# Nanobody variants against a chagasin domain protein

A tryptophan set in a loop is the most distinctive residue of this site on the proteinase inhibitor I42 chagasin domain-containing protein from Chitinophagaceae. Nearby strands offer a mixture of nonpolar, polar and charged side chains. The binder is a nanobody (VHH) of 119 residues. All structures and outcomes here come from computation, and none from experiment.

Target sequence: MQEYQLSESDNGKKLQLKMDDHIVIKLPSSPGTGYNWEVQPNNHFMVSHQYTTQSDAGVGAGGMDVFELNPQTQVQNGSIRFIYRRAWEDASKAGKTFSISYQIQ

Starting nanobody: QLQLVESGGGLVQPGGSLRLSCEASGFAFSLAVMGWYRQAPGKQRELVAFINTYGRTHYADSVKGRFTISRDNAKNTVYLQMNSLRPEDTAIYYCAADILEDGGVRIYWGKGTPVTVSS

The predicted pose of the binder on its target:
């Protein structure tokens, strides 16, 4: 069992996963602006999504969108994509994207 | 297939309350932003409220303080509690799912549930 801790700098990373591995992705987020990270639905993982706030010294302090991914099936080649957007806006106005590719054995 | 089924609409007197429900199926509900829109006769469909995947909410100014959106991911259901209803709230209310797909974001719509506020 491996636990992978990923941050924004890991965008585009390719992982070799086993069925009992666990991925935690933490992406900076400022929901006071209306933006948050969303994940493309994907049946290769059971995905959970939480938001955590940091201790704050000022107005508009940011936090992290935290995604936990648990492999559900074997996959030869897969990818999962996240997009940073406001829910009421067209995705073409998205701010940032994050993705990883993988195999699941 | 994706389905959104609204219920809970009806006729109510001004100042009354209604609770709308929307049961969802055919997609990963816990990963979707859910919302309520409304359309009065002769008017454009307008956003009422939405709730993101971890429970953060947004409301139209016209309903703030009177309406509350919530979700129950275990039941794949989103709710709209409508209090202090006014005749201007009369409309067909639509459940909506805002889903990130492989070509961008797509909004899916229910068939709507009518709400009439009148004495």
């Amino acid at each position: 069992m491996q636990e992978y801790q990923l941050s924004e700098s890991d965008n585009g990373k390719k992982l070799q996963l086993k069925m009992d591995d666990h991925i935690v992705i933490k992406l900076p987020s400022s929901p006071g602006t209306g933006y948050n990270w969303e994940v493309q639905p994907n049946n290769h993982f059971m995905v959970s999504h939480q938001y955590t706030t940091q201790s704050d010294a000022g107005v508009g302090a940011g936090g992290m969108d935290v995604f936990e991914l648990n492999p559900q099936t074997q996959v030869q080649n897969g990818s999962i994509r996240f997009i940073y957007r406001r829910a009421w806006e067209d995705a073409s106005k998205a701010g940032k994207t994050f993705s990883i590719s993988y195999q699941i054995q | 297939q994706l389905q959104l089924v609204e219920s809970g609409g009806g006729l109510v007197q001004p100042g009354g309350s209604l609770r709308l429900s929307c049961e969802a199926s055919g997609f990963a509900f816990s990963l979707a932003v859910m919302g309520w829109y409304r359309q009065a006769p002769g008017k454009q469909r307008e956003l009422v409220a939405f709730i993101n995947t971890y429970g953060r909410t947004h409301y139209a100014d016209s309903v703030k303080g009177r309406f509350t959106i919530s979700r129950d991911n275990a039941k794949n259901t989103v709710y709209l509690q409508m209090n202090s209803l006014r005749p201007e709230d009369t409309a067909i209310y639509y459940c909506a799912a805002d889903i990130l797909e492989d070509g961008g974001v797509r909004i899916y719509w229910g068939k709507g549930t009518p709400v009439t506020v009148s004495s």

Numbering runs sequentially along each chain and follows no antibody scheme. Each step edits the parent sequence, meaning the best design up to that point. Target residues are labelled as such, and all others belong to the binder.

## Step 1: Thr53Ser

Thr53 in CDR2 hydrogen-bonds to target His49 and rests against it. In the modelled complex, the Thr53Ser variant binds more favorably than the starting design and becomes the parent sequence.

Serine keeps the hydrogen bond and gives up the packing. The hydroxyl therefore seems to be the useful part, and it may settle more easily without threonine's methyl group.

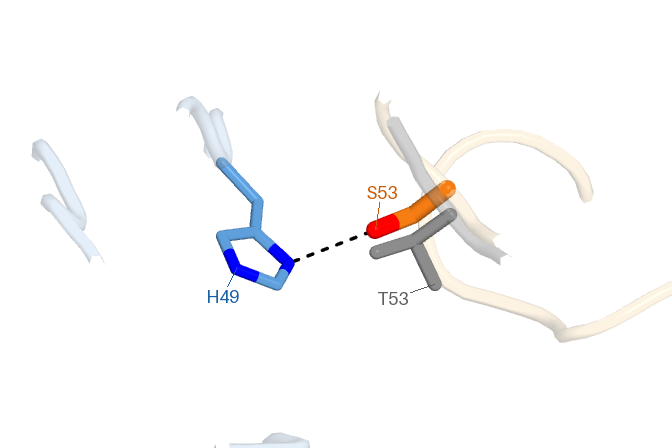
Thr53Ser beside target His49, with the old side chain in gray, the new one in orange and the target in blue. Here and below, any dashes link polar atoms that lie close in one sampled model; a bond that most other predictions lack is treated as absent in the text.

## Step 2: Gly35Phe

Gly35 in CDR1 only grazes target Trp88, the loop tryptophan. According to the prediction, Gly35Phe makes the binder far worse at holding the target, and the edit is dropped.

The variant has no reliable binding pose. A ring in place of a hydrogen probably takes up space that the tryptophan needs.

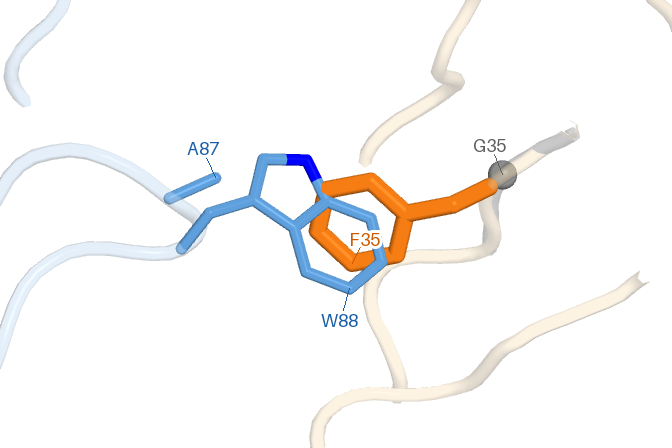
Gly35Phe overlaid on the parent's pose, with target Ala87 and Trp88.

## Step 3: Val33Ile

Val33 in CDR1 lies against target Ala87 and Trp88. With Val33Ile, predicted affinity improves greatly, and the edit is carried forward.

Isoleucine keeps both contacts and also reaches target Glu38 on a strand. Elsewhere in CDR1, Ala28 and Leu31 gain contact with target Pro41. The extra carbon likely fills a gap between the target's loop and strand, helping CDR1 to sit closer.

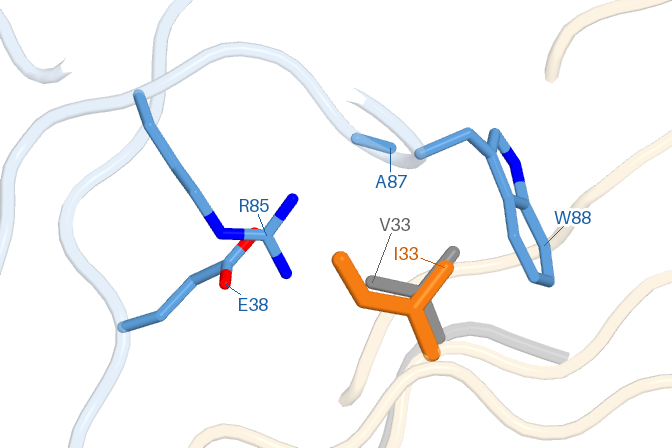
Val33Ile among target Glu38, Arg85, Ala87 and Trp88.

## Step 4: Ala96Ile

Ala96, at the base of CDR3, touches target Trp88. In the Ala96Ile variant, modelled recognition of the target is poorer than in the parent sequence, so alanine stays.

Isoleucine finds no lasting contact. Tyr37 also loses its packing against target Trp88, Leu31 against target Pro41, and Tyr54 against target Asn36. A branched side chain may be too bulky here, shifting the binder across the site.

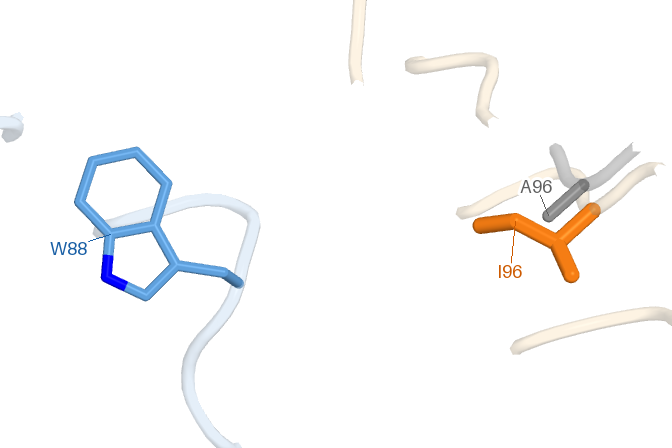
Ala96Ile next to target Trp88.

## Step 5: Asp102Asn

Asp102 in CDR3 forms a hydrogen bond with target Gln40. Asp102Asn is predicted to do essentially nothing to binding, and the parent sequence is unchanged.

Asparagine bonds to the same partner, which suggests that the negative charge matters little here.

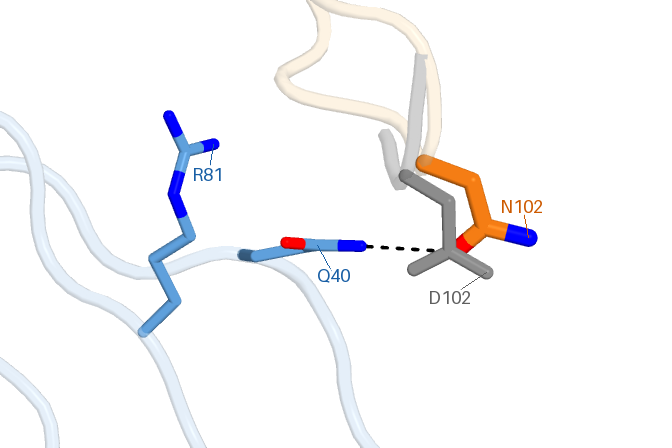
Asp102Asn with target Gln40 and Arg81.

## Step 6: Tyr54Phe and Ala96Tyr

Tyr54 in CDR2 hydrogen-bonds to target Asn36 and nestles against target Asn36, His49, Gln50 and Tyr51, while Ala96 meets target Trp88. In simulations, the variant with Tyr54Phe and Ala96Tyr binds far less favorably than the parent sequence. Neither edit is kept.

The binder cannot be placed with confidence. Crowding at position 96 would agree with step 4, but the lost hydroxyl at 54 may also count, and this pair cannot separate the two.

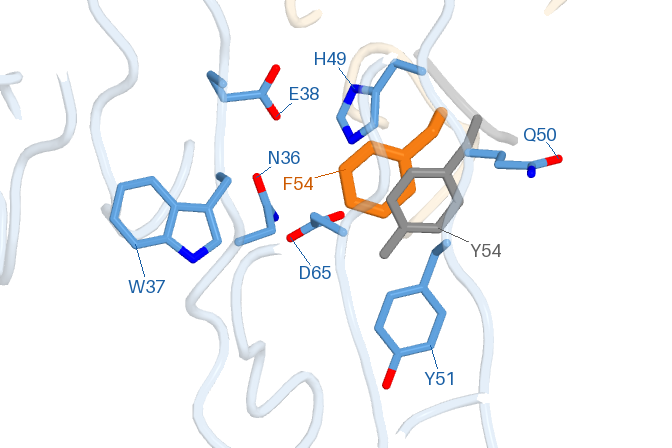
Tyr54Phe with target Asn36, Trp37, Glu38, His49, Gln50, Tyr51 and Asp65.

## Step 7: Gly104Glu and Val105Thr

In CDR3, Gly104 brushes target Ala91, and Val105 leans on target Arg85 and Ala91. According to the prediction, Gly104Glu and Val105Thr together make the binder better at holding the target. Both enter the parent sequence.

Glu104 still hardly meets the target. Thr105 hydrogen-bonds to the backbone of target Glu89 and Ala91 and lies against target Glu89 and Asp90. Leu100 gains contact with target Arg85, the Gly103 backbone replaces Asp102 in bonding to target Gln40, and Arg56 loses a hydrogen bond to the backbone of target Pro31. Threonine offers a hydroxyl on a valine-like frame, which plausibly suits the loop's backbone, but neither edit is tested alone.

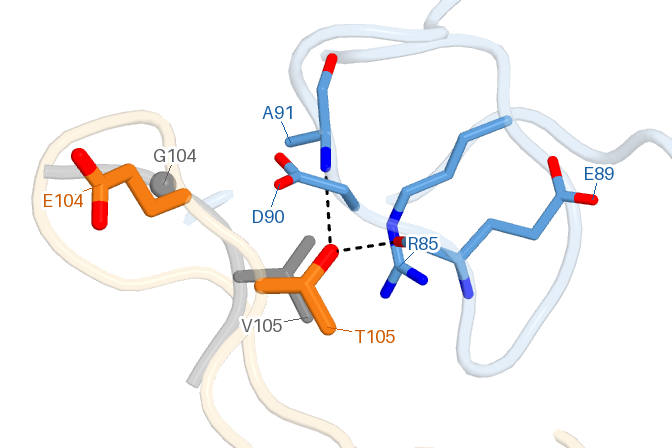
Gly104Glu and Val105Thr near target Arg85, Glu89, Asp90 and Ala91.

## Step 8: Met34Asn

Met34 in CDR1 has only marginal contact with target Trp88. With Met34Asn, computed affinity worsens sharply, and methionine is retained.

Asparagine's contact is just as marginal, so the interface does not explain the result. This position usually points into a nanobody's core, where a polar residue could unsettle the support for CDR1.

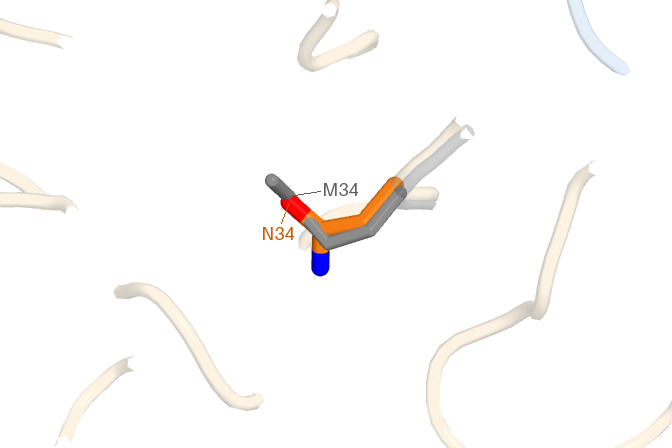
Met34Asn, with no target residue close enough to be drawn.

## Step 9: Tyr54Phe and Leu100Thr

Tyr54 spans target Asn36, His49, Gln50 and Tyr51, and Leu100 in CDR3 sits among target Glu38, Gln40, Ile83 and Arg85. With Tyr54Phe and Leu100Thr, predicted recognition is far poorer than in the parent sequence, and both are discarded.

Phe54 retains only target His49, while Thr100 trades its packing for a hydrogen bond to target Arg85. Arg56 picks up target Tyr51, but Ala28 parts from target Pro41, and Leu31 from target Val39 and Val47. Both edited positions lose packing, so either could be responsible.

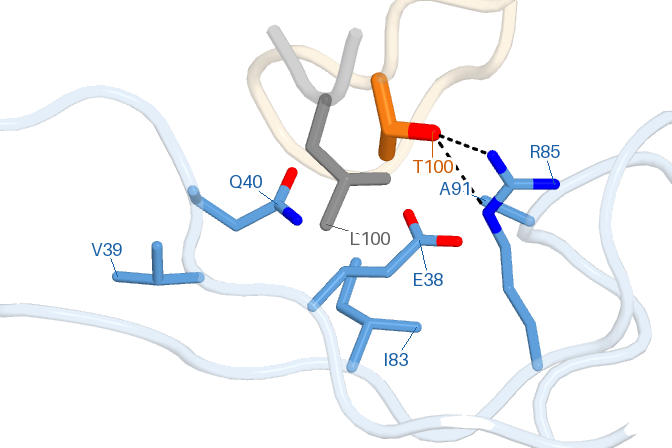
Leu100Thr with target Glu38, Val39, Gln40, Ile83, Arg85 and Ala91.

## Step 10: Leu31Lys

Leu31 in CDR1 covers a nonpolar patch of target Val39, Pro41 and Val47. Leu31Lys is predicted to reduce binding severely, so leucine remains.

No dependable pose emerges. The likely cost is pressing a charge onto side chains that cannot compensate for it.

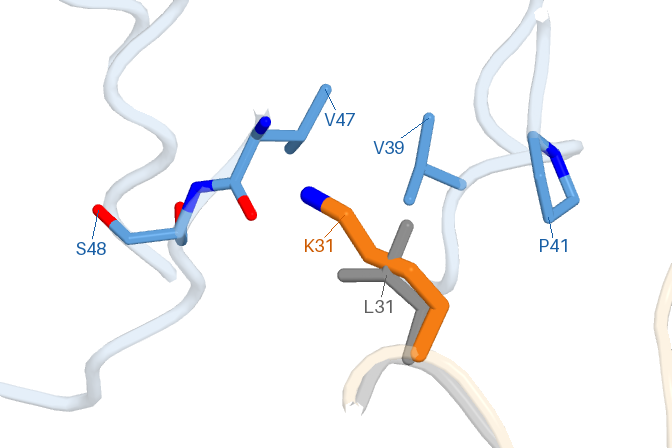
Leu31Lys overlaid on the parent's pose, with target Val39, Pro41, Val47 and Ser48.

## Step 11: Arg56Trp

Arg56 in CDR2 rests on target Pro31, in a helical segment. In the modelled complex, the Arg56Trp variant binds far less favorably than the parent sequence and is set aside.

Tryptophan touches the same proline, so the contacts leave the drop unexplained. Its rigid double ring may be hard to accommodate.

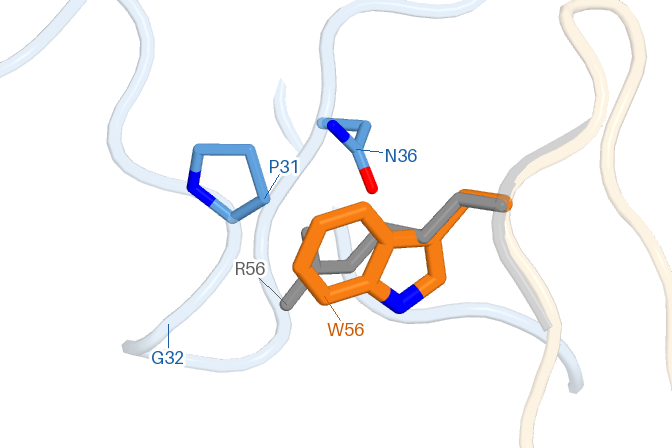
Arg56Trp near target Pro31, Gly32 and Asn36.

## Step 12: Ala96Thr and Leu100Phe

Ala96 adjoins target Trp88, and Leu100 contacts target Glu38, Gln40, Ile83 and Arg85. According to the prediction, Ala96Thr with Leu100Phe leaves the binder much worse at holding the target. The parent sequence stands.

The pose is too uncertain for contacts to be read. Both edits enlarge side chains that already meet the target, so crowding at either is plausible.

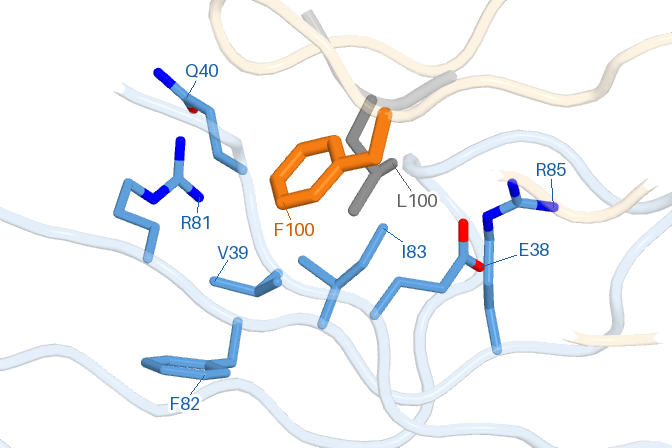
Leu100Phe with target Glu38, Val39, Gln40, Arg81, Phe82, Ile83 and Arg85.

## Step 13: Ile33Val

Ile33 bridges target Glu38, Ala87 and Trp88, and Ile33Val restores the starting residue. Predicted affinity worsens, so isoleucine is kept.

Valine holds the two loop residues but no longer reaches target Glu38. This mirrors step 3 and supports the idea that the extra reach matters.

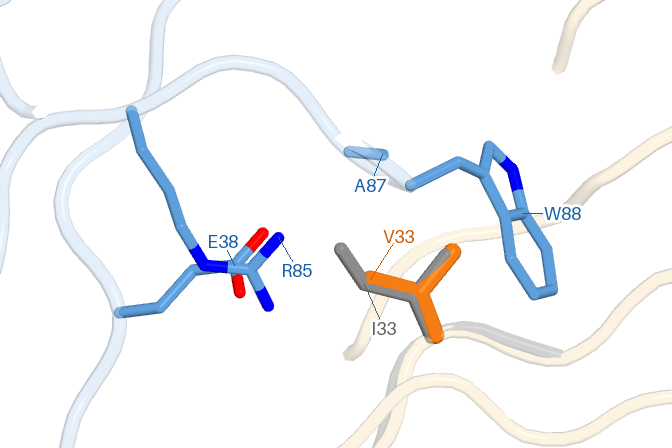
Ile33Val among target Glu38, Arg85, Ala87 and Trp88.

## Step 14: Leu100Thr

Leu100Thr, now on its own, replaces the leucine lying across target Glu38, Gln40, Ile83 and Arg85. Computed recognition is far poorer than in the parent sequence, and the edit is rejected.

The model yields no trustworthy pose. Threonine is probably too short and polar to cover the target's isoleucine and the carbon stems of its neighbors. This edit could account for step 9 by itself, leaving the effect of Tyr54Phe unresolved.

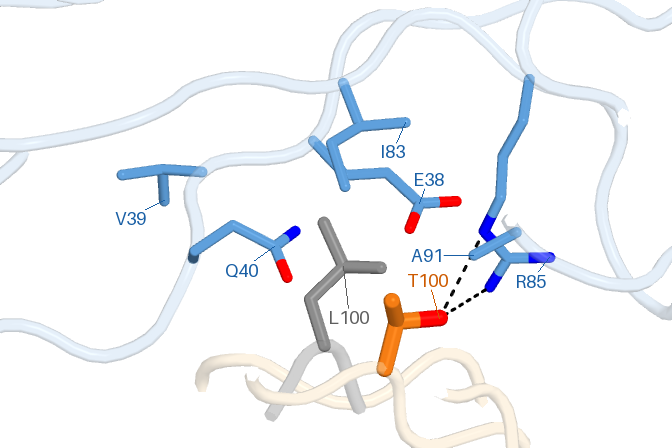
Leu100Thr beside target Glu38, Val39, Gln40, Ile83, Arg85 and Ala91.

## Step 15: Asp98Glu

Asp98 in CDR3 forms a salt bridge with target Arg85, and it both touches target Trp88 and hydrogen-bonds to its backbone. Asp98Glu is expected to reduce binding greatly and is not adopted.

Glutamate keeps the salt bridge and touches target Ala87, but it loses both links to the tryptophan and brings its charge close to target Glu38. Nearby, Leu100 exchanges target Arg85 for target Val39, while Thr105 engages that arginine and stops packing against target Glu89. The longer chain seems to sacrifice a precise fit and add repulsion.

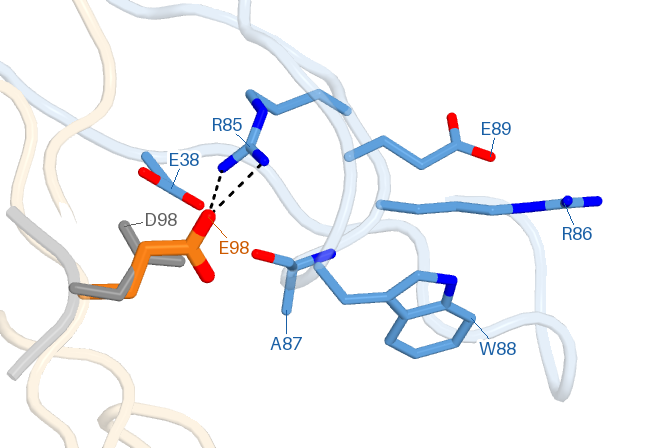
Asp98Glu with target Glu38, Arg85, Arg86, Ala87, Trp88 and Glu89.

## Step 16: Ser53His

Ser53 hydrogen-bonds to target His49. In simulations, the Ser53His variant binds far less favorably than the parent sequence, so serine stays.

Histidine keeps that bond and adds packing, and Tyr54 gains a hydrogen bond to target Asp65. However, Ala28 and Leu31 both leave target Pro41, and Leu31 also leaves target Val39. The ring may prop CDR1 away from its patch. Together with step 1, this points to a preference for a small residue.

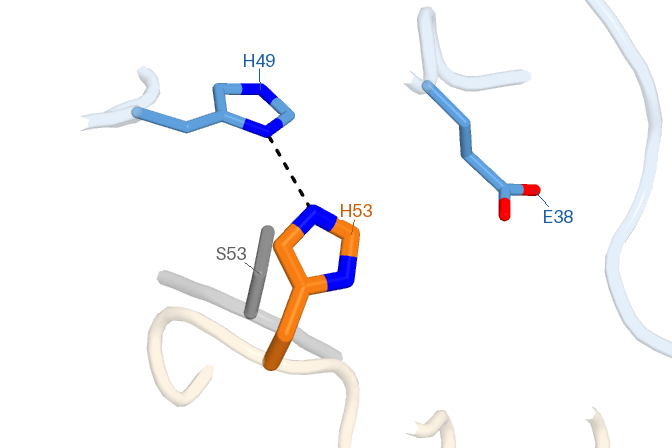
Ser53His with target Glu38 and His49.

## Step 17: Arg56Tyr

Arg56 has target Pro31 as its packing partner. According to the prediction, Arg56Tyr makes the binder neither appreciably better nor worse at holding the target, and arginine remains.

Tyrosine keeps the proline contact. A positive charge thus appears unnecessary, and the result with tryptophan more likely reflects its size or shape than its aromatic character.

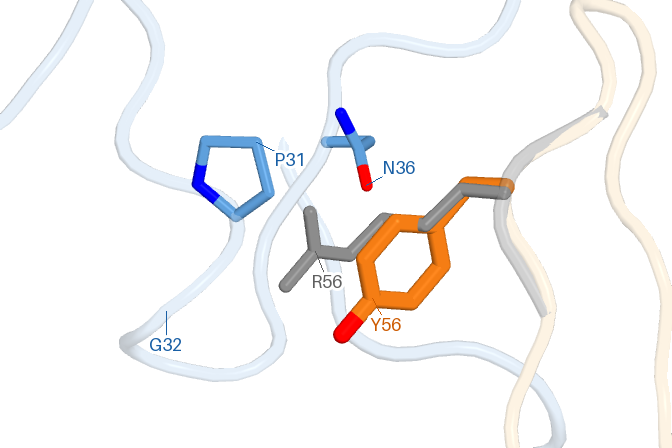
Arg56Tyr near target Pro31, Gly32 and Asn36.

## Step 18: Ile33Gln

Ile33 fits against target Glu38, Ala87 and Trp88. With Ile33Gln, modelled affinity falls steeply, and the edit is dropped.

Glutamine hydrogen-bonds to target Glu38 and still touches target Ala87, but both it and Ala96 lose target Trp88. Tyr54 also separates from target Asn36, although Thr105 gains contact with target Arg85 and Ala91. The new polar bond apparently cannot replace nonpolar packing around the tryptophan.

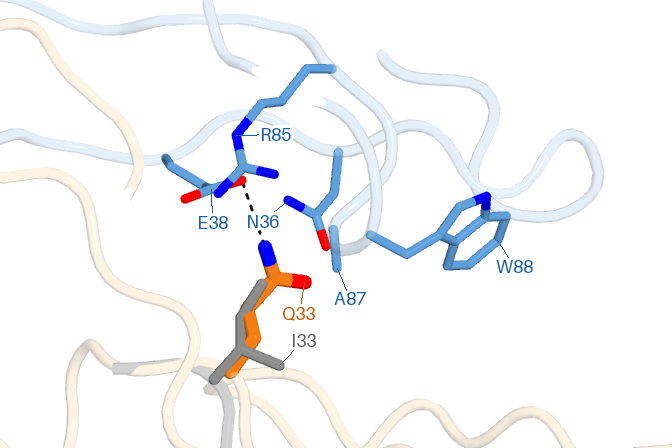
Ile33Gln with target Asn36, Glu38, Arg85, Ala87 and Trp88.

## The best design and what the target favors

The best design is the variant from step 7, carrying Val33Ile, Thr53Ser, Gly104Glu and Val105Thr. It is predicted to bind far better than the start, and its interface is modelled with confidence.

Final nanobody: QLQLVESGGGLVQPGGSLRLSCEASGFAFSLAIMGWYRQAPGKQRELVAFINSYGRTHYADSVKGRFTISRDNAKNTVYLQMNSLRPEDTAIYYCAADILEDGETRIYWGKGTPVTVSS

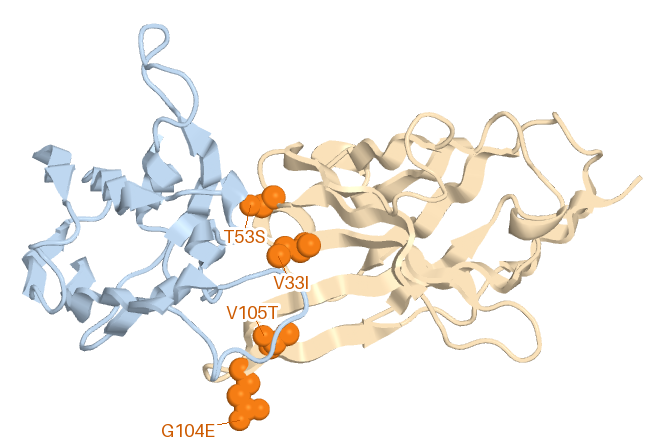
The whole final complex, with the target in pale blue, the binder in pale orange and side chains that differ from the start as orange spheres.

The predictions favor a binder that surrounds target Trp88, here with Ile33, Tyr37, Phe50, Ala96, Asp98 and Ile107. Isoleucine is the best residue tried at 33, while 35 and 96 do best kept small. At 98, aspartate has the length to engage both target Arg85 and the tryptophan's backbone.

Along the strands, the models favor leucine at 31 for the nonpolar patch and at 100 for the surface around target Ile83. A small hydrogen-bonding residue at 53 suits target His49. Tyr54 makes broad contact and Thr105 bonds to the target's loop backbone, though neither contribution is isolated. Positions 56 and 102 tolerate tyrosine and asparagine, respectively.

The predictions argue against added bulk at 35, 53 and 96, tryptophan at 56, a longer acid at 98, and polar or charged replacements at 31, 33, 34 and 100. On this target, they tend to disfavor a new hydrogen bond that comes at the cost of packing around the tryptophan or the nonpolar patch.